Student: What surface does this minibinder cover on its target, a DUF4232 domain-containing protein from Streptomyces?

The target: MRIATRFVSRATASSMVVAALALVGFQATVQTASAATAGAPSVVTCTTANTKLTVTEVSRPINHLLLKATNTGTKPCYAYIAPYLRAGADAQAPVSWAEETTPQAVVTLEPGQSAYAGITTSTPDGEGGAKEKTLGVVFADRNGHAINKEKTLKLPKDGVFFNSAATVTYWQDNAKDALAW

The starting binder: QNLFSKEVNENILKLFKNPPTEKDLEKFLKETPGITEEEKRKVSVYFDMFPKRLLKIAEEYFKSQ

Tutor: It covers a patch of strands, including target Tyr84, Arg86 and Val138, and loops around Pro94 and His145, mainly using its third helix. The binder has 65 residues, so any higher number belongs to the target. All structures and binding effects here come from computer predictions, not laboratory measurements.

Student: What do you predict for complex formation with D48Y and M49L?

Tutor: It is predicted to be favoured, and this variant becomes the working design. In helix 3, Asp48 touches only target Asn148, whereas the larger Tyr48 lies against Val138 and Ala146 through Lys149 and hydrogen-bonds to the Asn148 backbone. Leu49 keeps methionine's contacts with Tyr84, Leu85 and Val138, adds Gly136 and Glu150, and bonds to Arg86 through its own backbone. Fuller coverage of this partly nonpolar patch probably helps, though neither mutation can take sole credit.

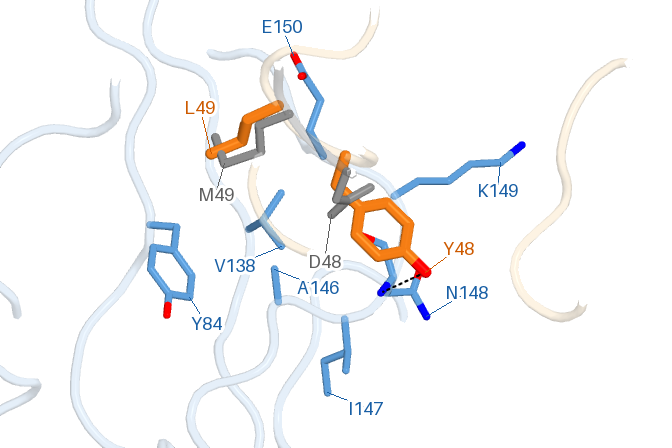
D48Y and M49L near target Tyr84, Val138 and Asn148, with old side chains gray, new ones orange and target residues blue. In every panel, a dashed line is a polar contact in that particular model; the text goes by what most predictions agree on, which may be fewer bonds.

Student: Is the D24N and R53P variant going to bind worse?

Tutor: No, about equally in the prediction, so neither is kept. Position 24, in helix 2, has no lasting target contact either way. In helix 4, proline gives up Arg53's hydrogen bond to the target Gln92 backbone, suggesting that bond is dispensable.

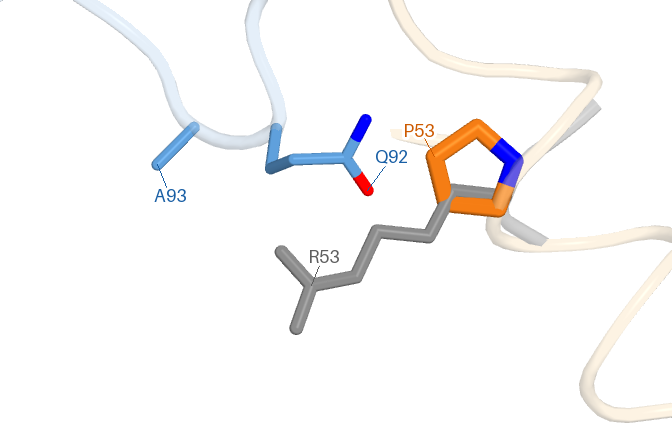
R53P beside target Gln92 and Ala93.

Student: Up, down or flat: binding after Y46E and Y48E?

Tutor: Down, as modelled. In helix 3, Tyr46 bonds to the target Gln92 backbone in the working design, while Glu46 finds no steady partner. Glu48 keeps the Asn148 backbone bond but loses Lys149. Trading two broad rings for carboxylates may reduce packing and make burial costlier.

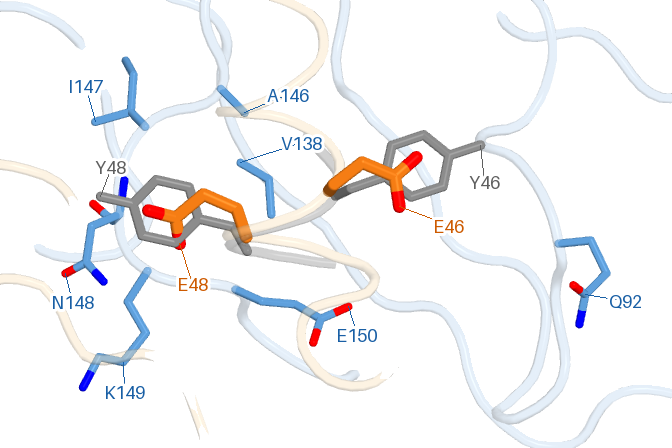
Y46E and Y48E with target Gln92, Val138 and Asn148.

Student: If you tried K40L and Y46R, what would you anticipate?

Tutor: A large decline in predicted binding. The helix 3 mutations replace Lys40, which rests against target His145, and Tyr46, which bonds to Gln92. The variant cannot be placed reliably, so its new contacts are unknown.

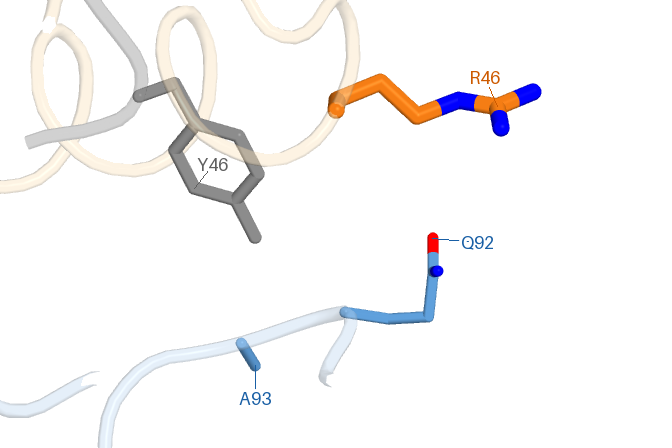
Y46R near target Gln92 and Ala93, with the variant overlaid on the working design's pose.

Student: Were the binder to carry Y46E and F50L, how would it fare?

Tutor: Likely far worse than the working design. Phe50, in the loop after helix 3, nestles against target Arg86 and Ala91 through Pro94. Leucine may fill that space less well than a flat ring, but Tyr46 changes too, and no trustworthy arrangement emerges.

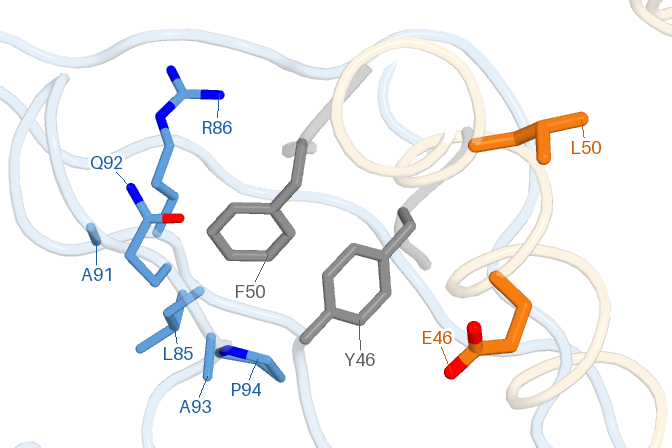
Y46E and F50L overlaid on the working design's pose, near target Arg86, Gln92 and Pro94.

Student: What is the prediction for complex formation with L49Q and F50W?

Tutor: It is predicted to be strongly disfavoured. Gln49 hydrogen-bonds to target Glu150 and the Gly136 backbone but loses leucine's packing with Tyr84 and Leu85. Trp50 bonds to the Ala91 backbone and loses Gln92. The binder shifts, and Tyr48 loses its Asn148 bond. The added hydrogen bonds apparently cannot repay the disturbed fit.

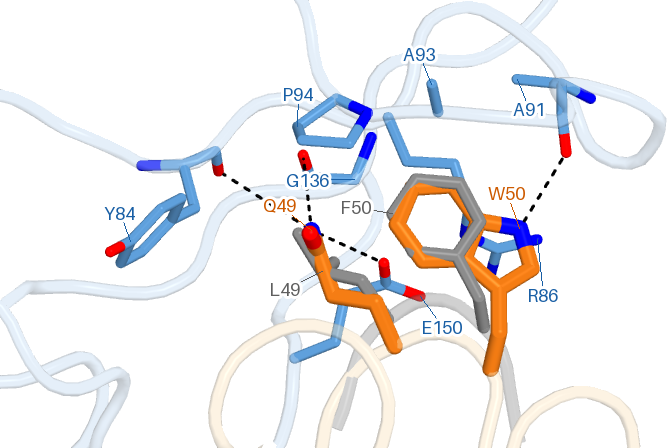
L49Q and F50W among target Tyr84, Arg86, Ala91, Gly136 and Glu150.

Student: Will Y48R with L55A bind worse?

Tutor: No, computed binding is about equal, and the working design stays. Arg48 retains most of tyrosine's contacts, losing target Lys149 but adding a bond to the Ala146 backbone. Its long side chain may substitute for the ring. Position 55, in helix 4, has no regular target contact before or after.

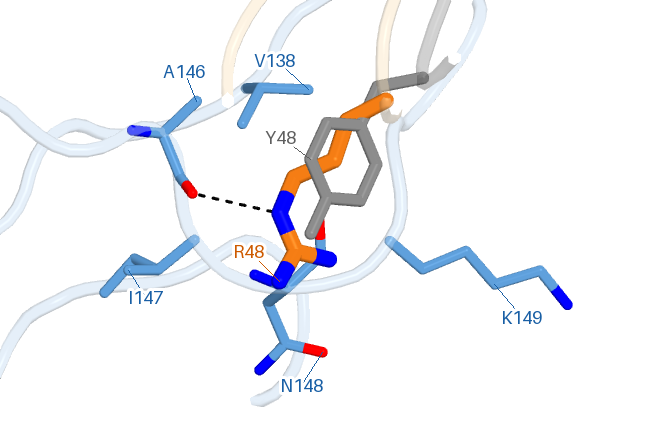
Y48R against target Val138 and Ala146 through Lys149.

Student: Is binding up, down or flat after S44E and L49E?

Tutor: Sharply down, by prediction. Little Ser44, in helix 3, fits against target His145 and bonds to the Ala146 backbone, while Leu49 covers the strands. Glutamates could crowd the first site and bury charge at the second, though there is no dependable structure to confirm it.

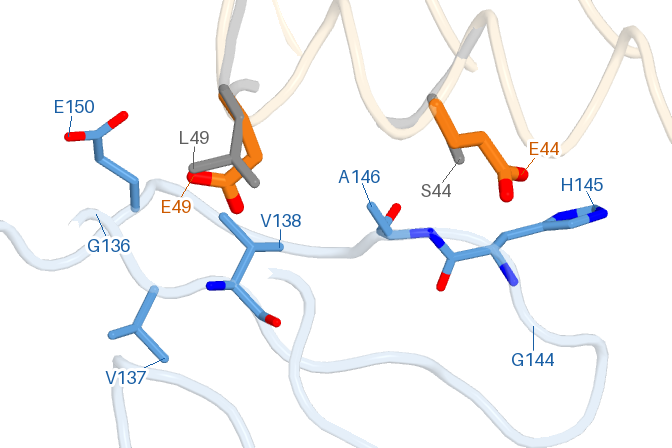
S44E and L49E overlaid on the working design's pose, near target Val138, His145 and Ala146.

Student: What would you anticipate from R53P with K63A?

Tutor: An improvement in predicted binding, and both join the working design. Pro53 only grazes target Gln92, giving up arginine's bond, and position 63 in helix 4 has no steady contact as either residue. Elsewhere, Tyr46 gains packing with Pro94 and Leu49 with Arg86, while Tyr48 loses Val138. Proline might stiffen the beginning of helix 4, but it brings no gain alongside D24N, so the cause is uncertain.

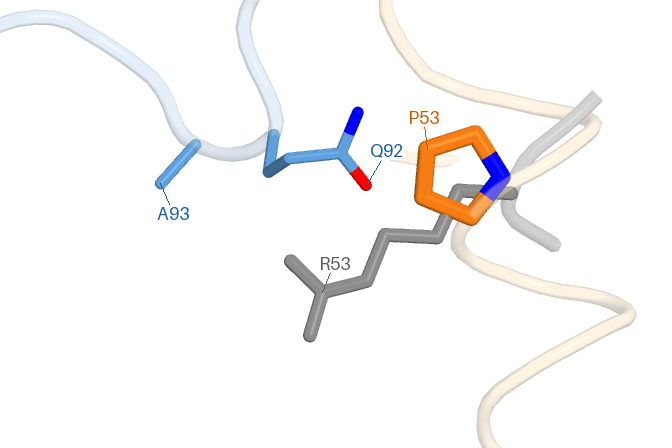
R53P near target Gln92 and Ala93.

Student: How would a binder carrying K30R and P51L compare with this working design?

Tutor: Likely worse. Neither position 30 in helix 2 nor 51 in helix 4 holds the target, before or after. Yet the binder moves, and Tyr46 loses target Pro94. Pro51 may help position neighbouring Phe50, but the contacts do not settle it.

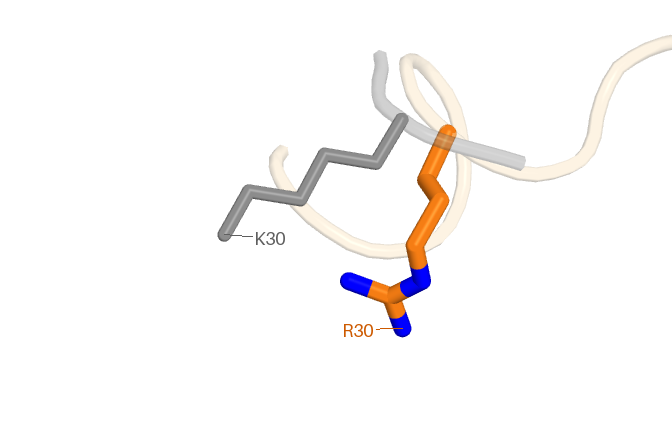
K30R, with no target residue close enough to draw.

Student: How do you predict V45K and F50M affect complex formation?

Tutor: It is expected to be heavily disfavoured. Val45, in helix 3, sits among target Tyr84, Pro94 and Ala146, a largely nonpolar setting that probably suits lysine poorly. Methionine also removes the ring at 50. With no reliable placement, the two effects remain guesses.

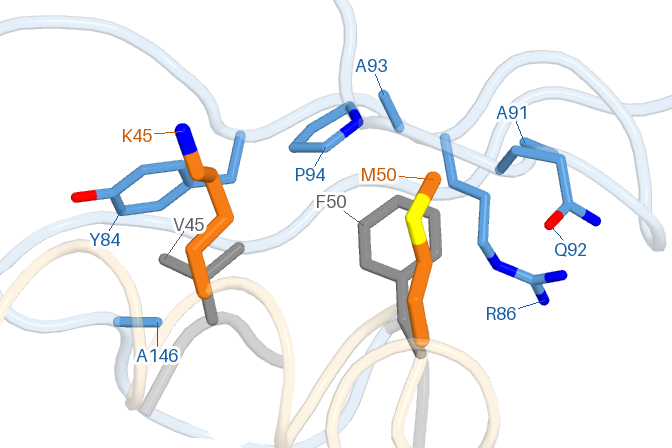
V45K and F50M with target Tyr84, Arg86, Pro94 and Ala146.

Student: Is the N9L and D24N variant going to bind worse?

Tutor: No, it is modelled as about equal, and is not kept. Position 9 in helix 1 and position 24 make no persistent target contact in either form, which may explain the tolerance.

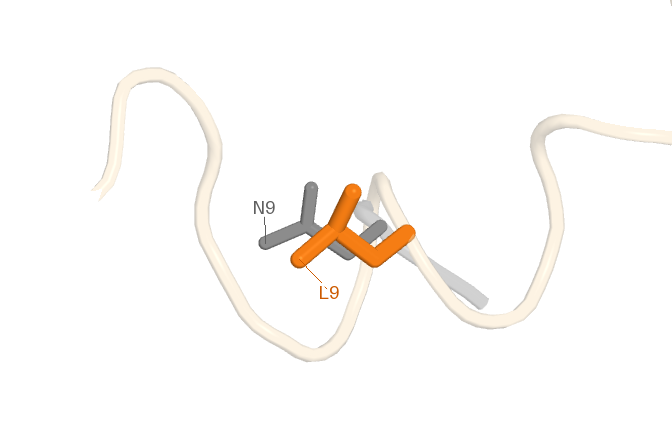
N9L, with no target residue within drawing range.

Student: Up, down or flat with R41Q and F50Y?

Tutor: Far down, in the prediction. Arg41, in helix 3, lies against target Gly144 and His145; glutamine loses His145 and bonds to Tyr84. Tyr50 keeps phenylalanine's neighbours and bonds to the Ala93 backbone, but Leu49 loses its Leu85 contact and Arg86 bond, and Tyr46 loses Pro94. Either mutation could be unsettling the nearby packing.

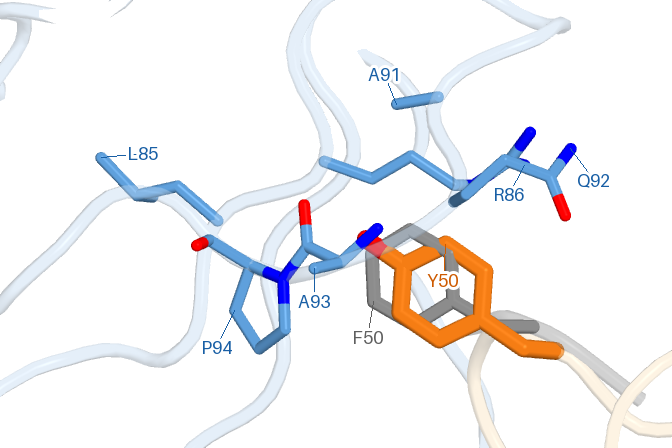
F50Y beside target Arg86, Ala93 and Pro94.

Student: If you tried E22L and P53R, what would you expect?

Tutor: A decline in computed binding. Glu22, in helix 2, brushes target Asn148 and Lys149, while leucine makes no steady contact, perhaps forfeiting a weak charge attraction. Arg53 touches Gln92 again, but Tyr46 loses packing with Pro94 and Leu49 with Arg86. That fits a benefit from Pro53 without isolating it.

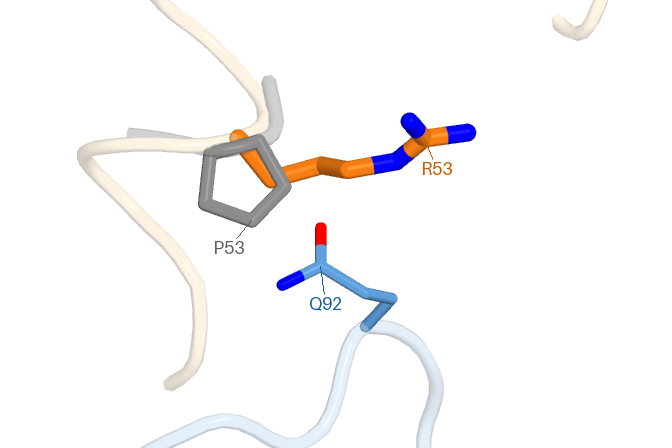
P53R next to target Gln92.

Student: Were the binder to carry S44R and L49Y, how would it do?

Tutor: Likely worse than the working design. Arg44 bonds to target His145 but loses serine's Ala146 bond, and binder Glu37 and Lys40 lose their hold on His145. Tyr49 bonds to Asn148 and the Glu150 backbone, leaving Tyr84, Leu85, Arg86 and Gly136. Both replacements may be too bulky for the original fit.

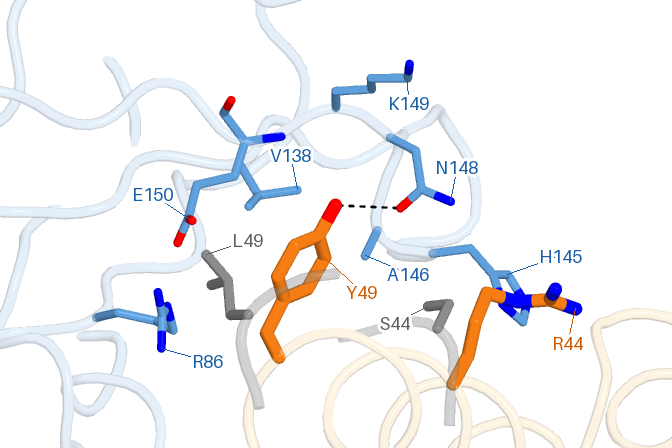
S44R and L49Y with target Val138, His145, Asn148 and Glu150.

Student: What do you predict for complex formation with R41L and F50Y?

Tutor: It is predicted to be strongly disfavoured. Arg41's contact with the target His145 loop and Phe50's with the Pro94 loop are both at stake, and no credible arrangement results. Both variants containing Tyr50 fare badly, but both also replace Arg41, so the hydroxyl cannot be singled out.

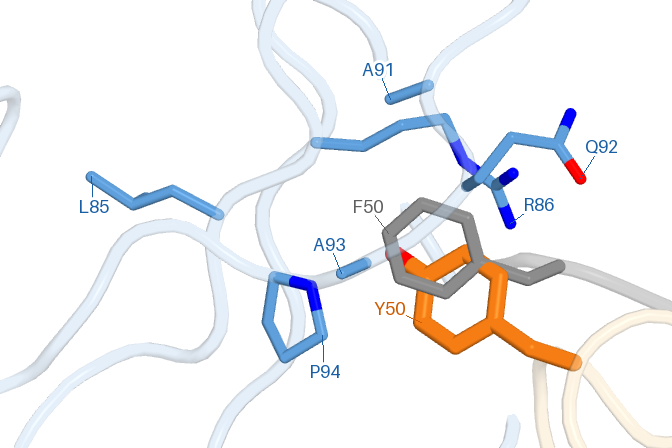
F50Y with target Arg86 and Ala91 through Pro94.

Student: Will E22I with R41N bind worse?

Tutor: Yes, much worse, as modelled. Ile22 lacks glutamate's glancing contacts. Asn41 still touches target Gly144 and His145 and adds a bond to the His145 backbone, so contacts alone do not explain the drop. Arginine's length or charge may matter.

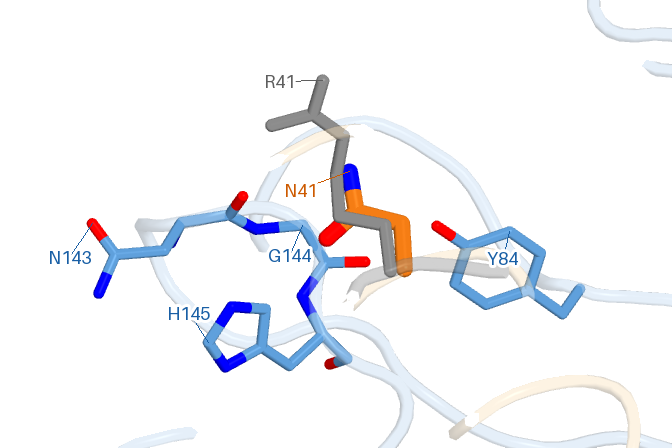
R41N near target Tyr84, Gly144 and His145.

Student: Which design comes out best overall?

Tutor: The one carrying D48Y, M49L, R53P and K63A. It has a confidently modelled interface and is predicted to bind far better than the start.

Its sequence: QNLFSKEVNENILKLFKNPPTEKDLEKFLKETPGITEEEKRKVSVYFYLFPKPLLKIAEEYFASQ

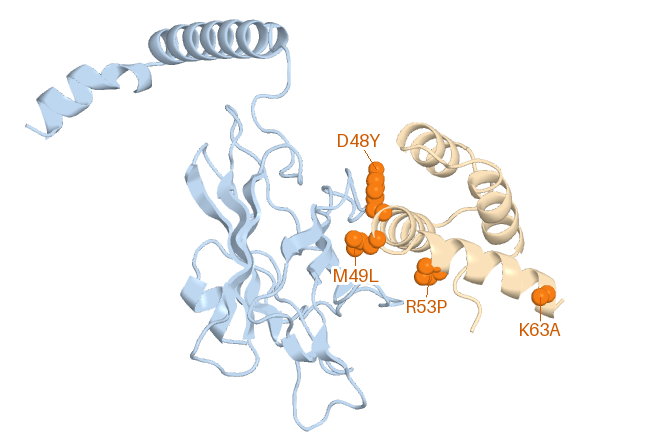
The final complex, with the target pale blue, the binder pale orange and side chains that differ from the start as orange spheres.

Student: What does this target want from a binder?

Tutor: The predictions favour a nonpolar centre on helix 3 and the following loop: Val45 against target Tyr84 and Pro94, Leu49 across the strands, and Phe50 against Arg86 and the Pro94 loop, with Tyr46 alongside. Position 48 suits a large side chain that follows the Asn148 loop, with tyrosine and apparently arginine both serving. Around target His145, they favour keeping small Ser44 along with Glu37, Lys40 and Arg41. Outside that core, they lean towards keeping Glu22, Pro51 and Pro53.

They argue against charge at 45, 46 or 49, bulk at 44, replacing Phe50, and trading snug packing for extra hydrogen bonds. Since the mutations come in pairs, each preference for a single position remains an inference.